# A minibinder against a DUF4806 domain-containing protein

The target was a DUF4806 domain-containing protein from the obscura group, or possibly one domain of it: MAFATRKKEDPLSSNDDEILQIKIIELQDKLDDILSNQDLIITLLSQVNPLPNINGPLTEPTEIRTEYFPVREQQELEKLDSELANPGNSFIPMMKRILRPEGIIQPLKDSIPKIFGEEIIMGFNFDGVNHKQPFRQFKNINRTIYEIQKRSGYTEADYIADIRITFHTLKRRYHKRKHDVKRRSKLNKFFD

The starting design was a 63-residue minibinder: DEYYMNAREFEAFIAYLHRLDPALEETFDEIRELFREYGADPRANHKIYQHLLWIQRRLEARQ

Predicted complex (target, then binder):
């Protein structure tokens, strides 16, 4: 019950802020070591006790889990938007598990790619400028995402700013990936 | 932009991460110490939230 806390004025001096940042970096370094050791142990166990070989028919993934997301084509977007208008649809709970797992807000740049594939991200922006399709047309999709992301002080204007930045960020990420793949392919052909 | 976790939200985040890797209990105890000491300050609270997101990304990539 008792916090060893500061008084309620601004408790973080610039020195305290630096101390916190150093402690966080130290924890990140420790975690990297822990995860690396876990990976080594898993690798060694696989050499002694190889994982069961599960062939295609035995996996039957269609019976266990079917992932509807990410959607990749405009027709799928239109269908999703229509379905989100229906009471009791199963898509709102699915989107909530992606956008806000266990009630935990996720940055849209991390969660949006799990709902909308690269084809959608590259073909749309919010306003529909520069020969792109307007993402704002999907009123139920935008309403659903906003309502899941909503928290104290978070307005619709904040959402619109976030989704615009998210599309921009993801497009830059995909362009960089394509450039890196193209450069690697040229290097491979050079050494052939 | 800035996000403040109350104590219930913080513990829910920790519980989620613990389910992803139950062997990390000591790591989570150290983060609880940071939250106890600094978590009342909004900027520090947000830095701890960002640290938890960083952990989440690492753990989810391994699933």
């Amino acid at each position: 019950m008792a916090f060893a806390t500061r008084k309620k004025e601004d408790p973080l001096s610039s020195n305290d802020d630096e101390i916190l940042q150093i402690k966080i970096i130290e924890l990140q370094d420790k975690l990297d070591d822990i995860l690396s050791n876990q990976d080594l142990i898993i690798t060694l166990l696989s050499q002694v006790n190889p994982l069961p070989n599960i062939n295609g028919p035995l996996t039957e993934p269609t019976e266990i889990r079917t992932e509807y997301f990410p959607v990749r084509e405009q027709q799928e977007l239109e269908k999703l938007d229509s379905e989100l208008a229906n009471p009791g649809n199963s898509f709102i709970p699915m989107m909530k598990r992606i956008l806000r797992p266990e009630g935990i807000i996720q940055p849209l740049k991390d969660s949006i790619p799990k709902i909308f594939g690269e084809e959608i991200i590259m073909g749309f922006n919010f306003d529909g400028v520069n020969h792109k399709q307007p993402f704002r047309q999907f009123k139920n999709i935008n309403r659903t995402i906003y309502e899941i992301q909503k928290r104290s002080g978070y307005t619709e204007a904040d959402y619109i700013a976030d989704i615009r930045i998210t599309f921009h960020t993801l497009k830059r990420r995909y362009h960089k990936r394509k450039h890196d793949v193209k450069r690697r392919s040229k290097l491979n052909k050079f050494f052939d | 932009d800035e996000y403040y976790m109350n104590a219930r939200e913080f513990e829910a985040f920790i519980a989620y991460l613990h389910r992803l890797d139950p062997a990390l209990e000591e790591t989570f105890d150290e983060i609880r110490e940071l939250f106890r000491e600094y978590g009342a300050d909004p900027r520090a609270n947000h830095k701890i939230y960002q640290h938890l997101l960083w952990i989440q990304r690492r753990l989810e990539a391994r699933q």

The site centred on a helical stretch of the target, where L20, I24, L27, L31, I34 and L35 formed a hydrophobic stripe bordered by D17, K23, K30, D32, Q38 and D39. The binder laid its second and third helices along this stripe. It also reached the target's N-terminal loop at L12 and a separate target patch running from E102 to D110. Every structure and binding outcome described here was predicted from a model of the interface, and none was measured.

## The binder's aromatic contacts and the loop after its first helix

The first candidate combined L24->P with W54->F and was predicted to be damaging relative to the start. Binder L24 had rested against target L31 and I34, and binder W54 against target Q28 and L31. Proline restricts a loop and phenylalanine covers less surface than tryptophan, so either might have disturbed the packing, but the candidate could not be placed reliably enough to tell.

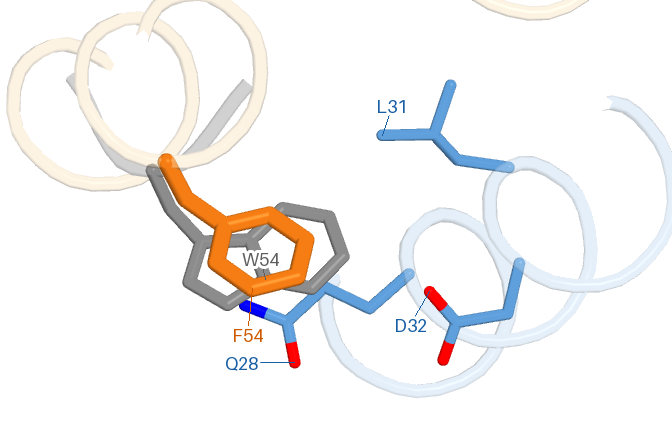
W54->F is shown near target Q28, L31 and D32, with the old side chain gray, the new one orange and target residues blue. In every panel, a dashed line is a polar contact in that particular model; the text counts only contacts that most of the models share.

Also made from the start, F13->M with A23->R was expected to hurt badly. Binder F13 had leaned on target I104, while binder A23 only grazed target Q38. The binding arrangement was again uncertain, leaving no trustworthy new contacts to explain the loss.

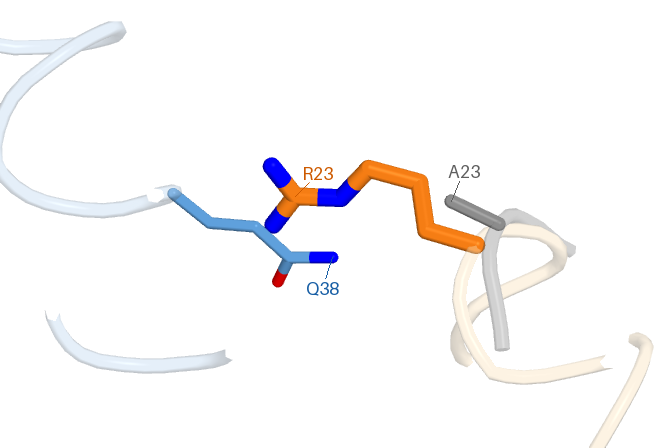
A23->R is shown beside target Q38, with the candidate laid onto the earlier design's pose.

## The target's N-terminal loop and adjoining helix

D41->S together with H51->L was expected to enhance affinity, and this candidate became the running best. Binder D41 had touched only target L12, whereas serine also reached target P11 and hydrogen-bonded to target D10. In the binder's third helix, L51 met target I24 and Q28 just as histidine had. Leucine plausibly suited the hydrophobic stripe better, although this pair alone could not show which substitution mattered.

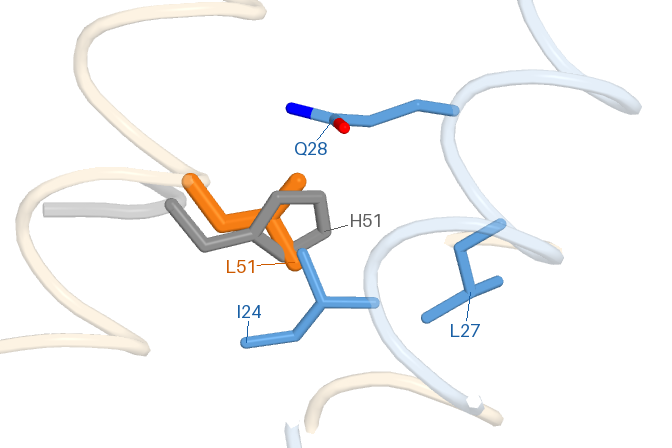
H51->L is shown with target I24, L27 and Q28.

On that background, A40->S with K47->E was predicted to be tolerated, without a gain, and was not kept. Neither residue at binder position 40 made a lasting contact. At position 47, glutamate replaced a salt bridge to target D17 with a close approach of like charges, but it still lay against target L20 and hydrogen-bonded to target Q21, which may have compensated.

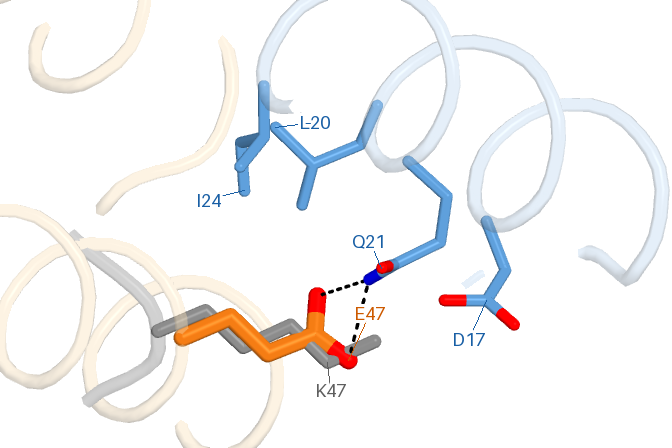
K47->E is shown among target D17, L20, Q21 and I24.

Pairing E2->L with the reversion S41->D was predicted to be harmless, and the running best stood. Binder position 2 had no steady partner before or after. The restored aspartate gave up target D10 and P11, instead packing against target L12 and bonding to its backbone. That serine could go so cheaply hinted that binder L51 mattered more in the earlier gain, provided E2->L was masking nothing.

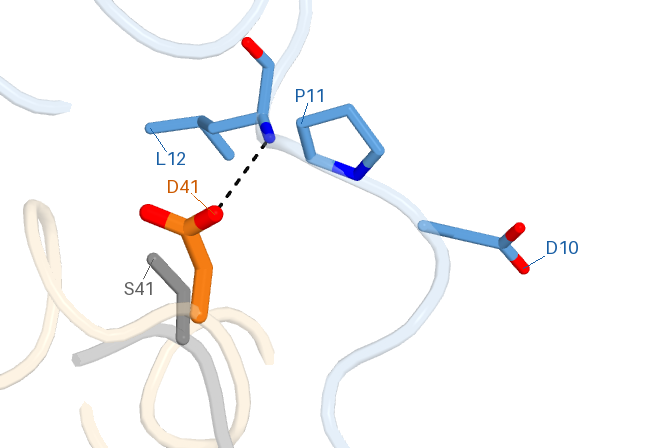
S41->D is shown against target D10, P11 and L12.

## Along the binder's second and third helices

The next candidate carried W54->Y and R62->W and was expected to reduce affinity. Binder Y54 kept the contacts with target Q28 and L31 and added a hydrogen bond to target D32. Binder W62 lay across target Q38, D39 and I42, but lacked arginine's salt bridge to D39 and its hydrogen bonds to Q38 and the target L35 backbone. Either the lost polar network or the smaller ring at position 54 could have outweighed the new contacts.

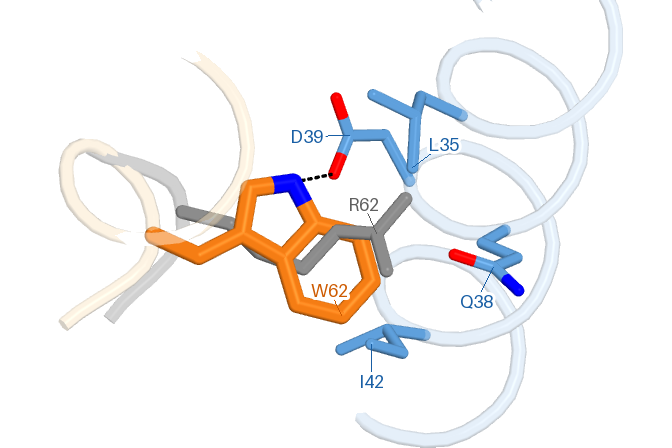
R62->W is shown with target L35, Q38, D39 and I42.

Alone, L34->A was predicted to be tolerated, though it was not carried forward. This leucine in the binder's second helix had packed against target L20 and K23, while alanine only brushed L20. Apparently that packing contributed little on balance.

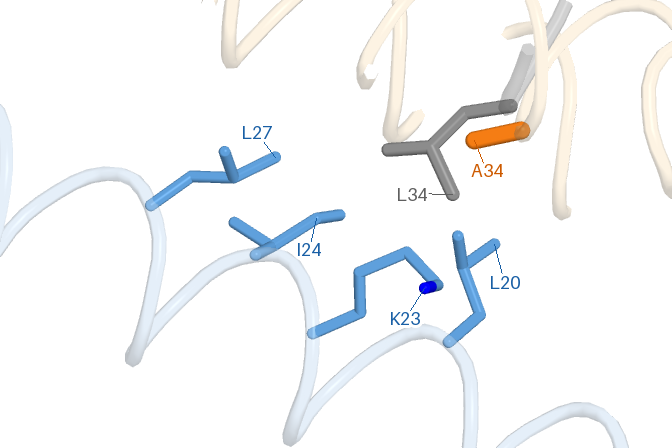
L34->A is shown facing target L20, K23, I24 and L27.

Another single substitution, Y49->F, was predicted to be advantageous and joined the running best. Removing the hydroxyl from this third-helix residue abolished a hydrogen bond to the backbone of target I105, leaving only a glancing contact. A salt bridge appeared elsewhere, between binder E60 and target K114, but the contacts did not clearly explain the gain. Perhaps the hydroxyl's bond had not repaid the cost of taking it out of water.

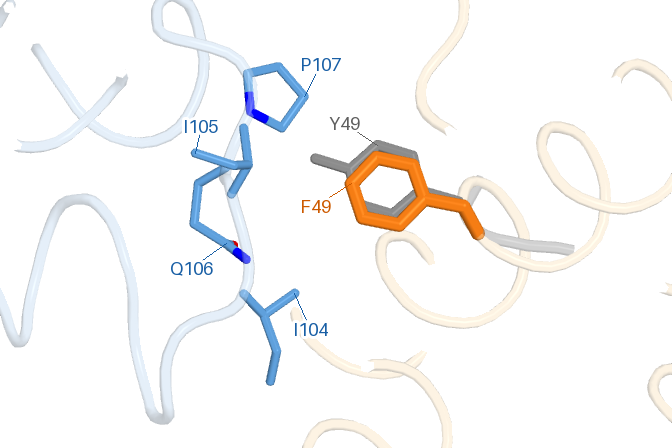
Y49->F is shown beside target I104, I105, Q106 and P107.

## The connecting loops and charged borders

L24->M with S41->N was predicted to be very harmful compared with the new running best. Binder M24 still met target L31, and binder N41 touched target L12 and bonded to the D10 backbone, though it no longer reached P11. These local differences were modest, but the whole binder shifted, and its Y3 and R43 lost contacts with target R151 and D10, respectively. Which substitution moved it was unresolved.

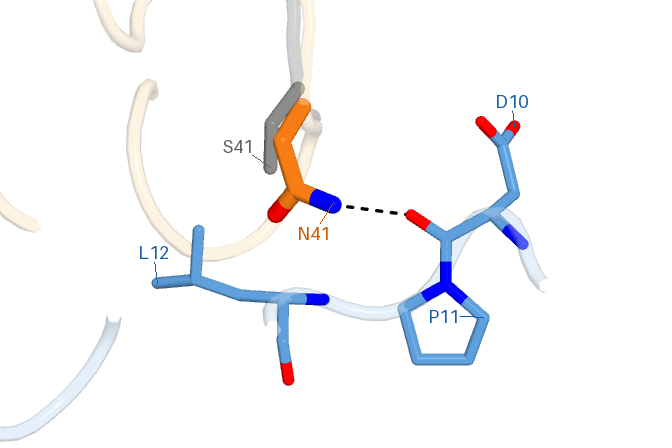
S41->N is shown next to target D10, P11 and L12.

A candidate with D21->T and K47->L was expected to hurt. Threonine lost the binder loop's hydrogen bond to target Q38, while leucine retained packing against target L20 but could make neither lysine's salt bridge to target D17 nor its bond to target Q21. The binder moved, and its Y3 and F13 came away from target I105 and I104. Polar contacts at both ends of the stripe may have helped hold it in register.

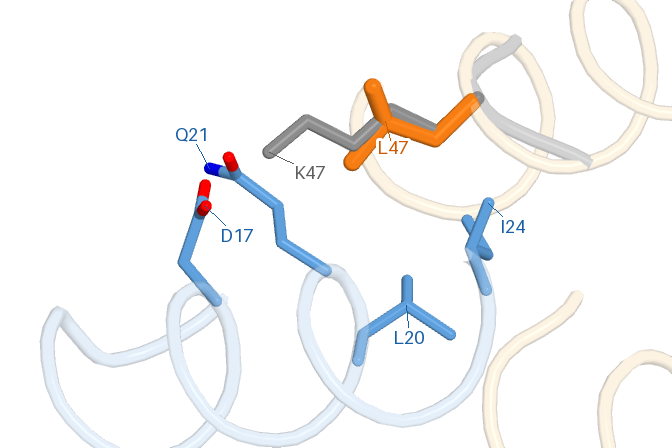
K47->L is shown with target D17, L20, Q21 and I24, the old binder laid onto the new pose.

Combining P42->R with R58->M was expected to reduce affinity. Binder P42, at the start of the third helix, had touched target D10, whereas arginine found no steady partner. Binder R58 had paired with target D32 and rested on target L35, and methionine only skimmed them. The binder again slid off target I104 and I105, possibly through loss of the salt bridge, the proline's rigidity or both.

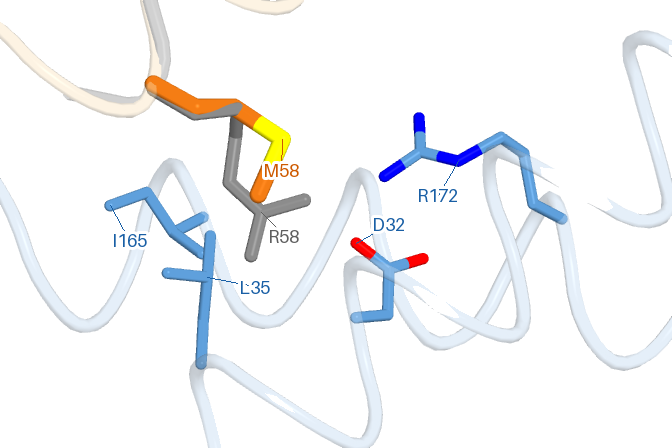
R58->M is shown with target D32, L35, I165 and R172, the old binder laid onto the new pose.

By itself, S41->W was predicted to be harmless but no improvement, so serine stayed. Tryptophan exchanged the contacts with target D10 and P11 for packing against target K8, while retaining L12. Binder A40 gained a backbone hydrogen bond with target K8 as binder R43 lost its bond to target D10. This loop of the target seemed able to accommodate very different side chains by trading contacts.

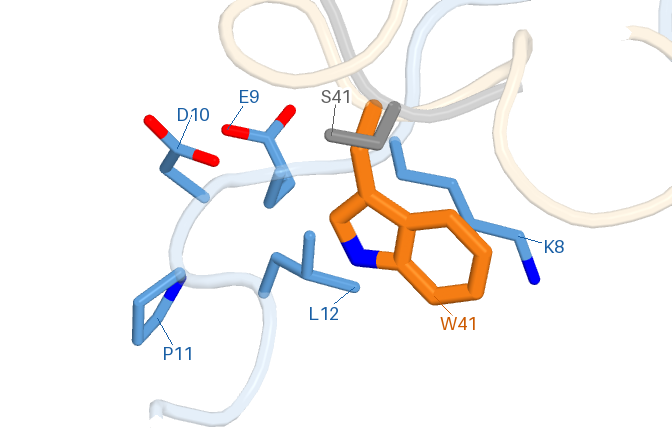
S41->W is shown along target K8, E9, D10, P11 and L12.

R43->F with L51->Y was predicted to be severely damaging. Binder R43 had hydrogen-bonded to target D10 and L12, whereas phenylalanine lay against the charged target D17. Binder Y51 kept target I24 and Q28, reached L27 and bonded to the target backbone, but binder T27 and L34 lost their packing against target L31 and L20, respectively. The larger ring may have crowded the stripe, although the lost loop bonds offered another explanation.

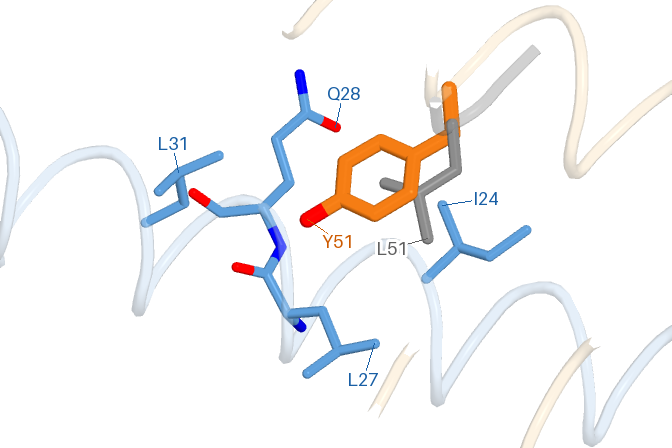
L51->Y is shown against target I24, L27, Q28 and L31.

The pair E37->L and R43->E was predicted to be harmful. Leucine removed the salt bridge from the binder's second helix to target K23. Glutamate gave up the bonds to target D10 and L12, and put a negative charge near an already acidic stretch, which may have repelled it. The binder settled differently, its Y3 leaving target I105 and R151 and its Y16 leaving target E102.

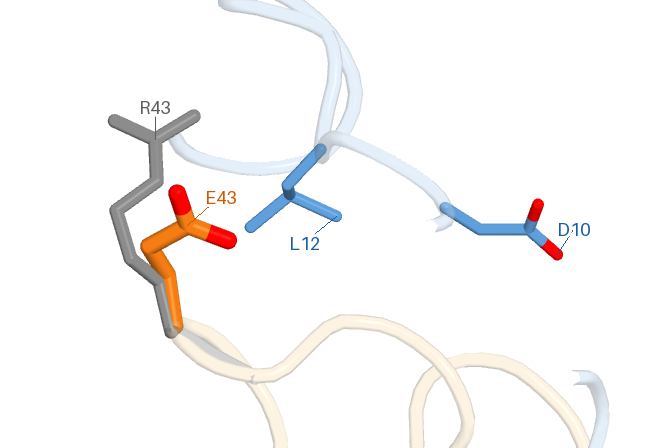
R43->E is shown near target D10 and L12, the old binder laid onto the new pose.

## The second helix and the hydrophobic stripe

E2->L with T27->Y was expected to help, and both substitutions entered the running best. Binder T27 had touched only target L31. Tyrosine spread across target L27, K30, L31 and I34 and hydrogen-bonded to the target L27 backbone, while binder I31 and L59 picked up target L27 and L35, respectively. Binder position 2 still had no steady contact, so fuller coverage of the stripe was a plausible explanation, but neither substitution was tested alone.

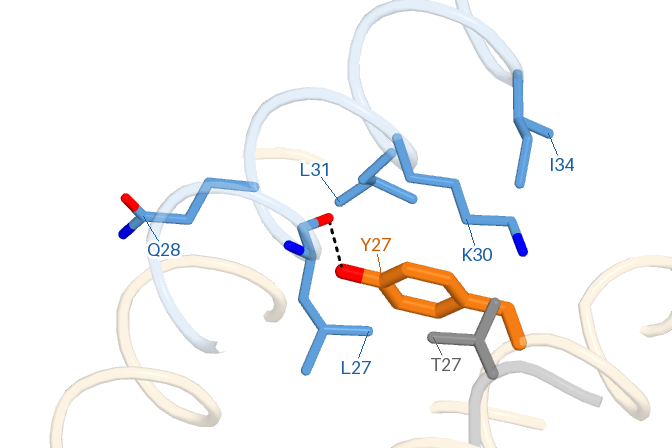
T27->Y is shown with target L27, Q28, K30, L31 and I34.

Against that design, L34->I with E60->K was expected to reduce affinity sharply. Binder I34 kept target K23 but lost L20, and the binder shifted out of contacts with target E102, I104 and I105. Binder E60 had no steady partner by this stage, and neither did lysine. Since alanine had been tolerated at position 34, lost packing alone was an unlikely cause. Isoleucine's branched shape or the charge reversal might have mattered, but the contacts did not settle it.

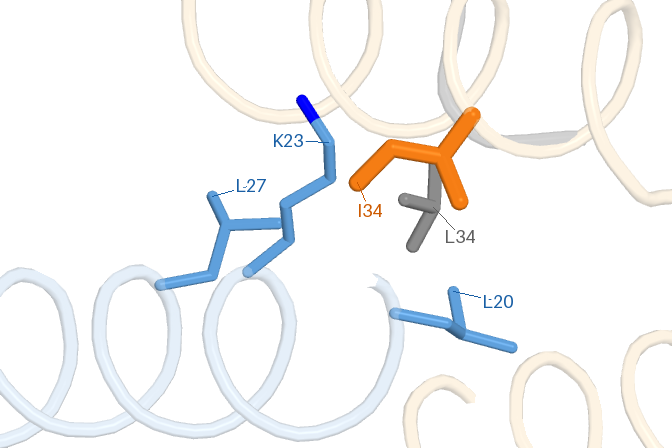
L34->I is shown with target L20, K23 and L27, the old binder laid onto the new pose.

## The interface as a whole

The best design overall carried E2->L, T27->Y, D41->S, Y49->F and H51->L. Together they were predicted to be strongly advantageous over the start, and the interface was modelled with confidence.

Its sequence was: DLYYMNAREFEAFIAYLHRLDPALEEYFDEIRELFREYGASPRANHKIFQLLLWIQRRLEARQ

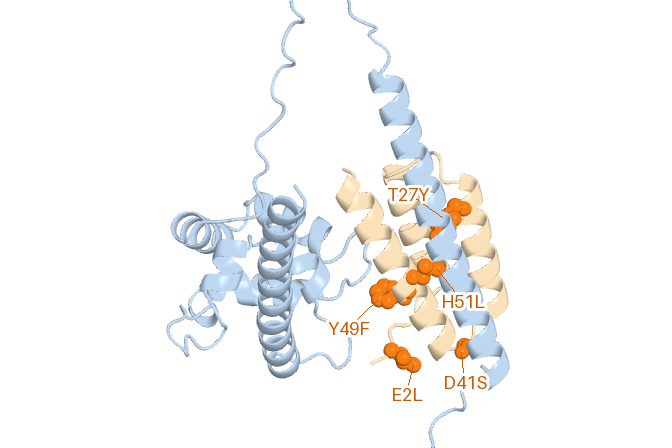
The whole final complex is shown with the target pale blue, the binder pale orange and the side chains that differ from the start as orange spheres.

The predictions favored a binder that covered the target's hydrophobic stripe with well-fitted aliphatic and aromatic side chains: L24, Y27, I31, L51, W54, I55 and L59. Complementary polar groups bordered that core, with binder E30 and E37 facing target K30 and K23, binder R58 and R62 facing target D32 and D39, and binder D21 bonding to target Q38. At the separate patch, the favored design set its Y3, F13 and Y16 rings against target I105, I104 and E102, and its R19 and R57 against target E102 and D110. Phenylalanine was preferred to tyrosine at binder position 49.

There was some latitude toward the target's N-terminal end, where the binder accepted alanine at 34, glutamate at 47, and serine, aspartate or tryptophan at 41. The warnings all came from paired substitutions, so none convicted a single residue. Within that limit, the predictions favored keeping binder L24, W54 and the arginines at 43, 58 and 62, and avoiding tyrosine at 51, nonpolar replacements for the bordering salt bridges, and changes that moved the binder off the patch around target I104 and I105.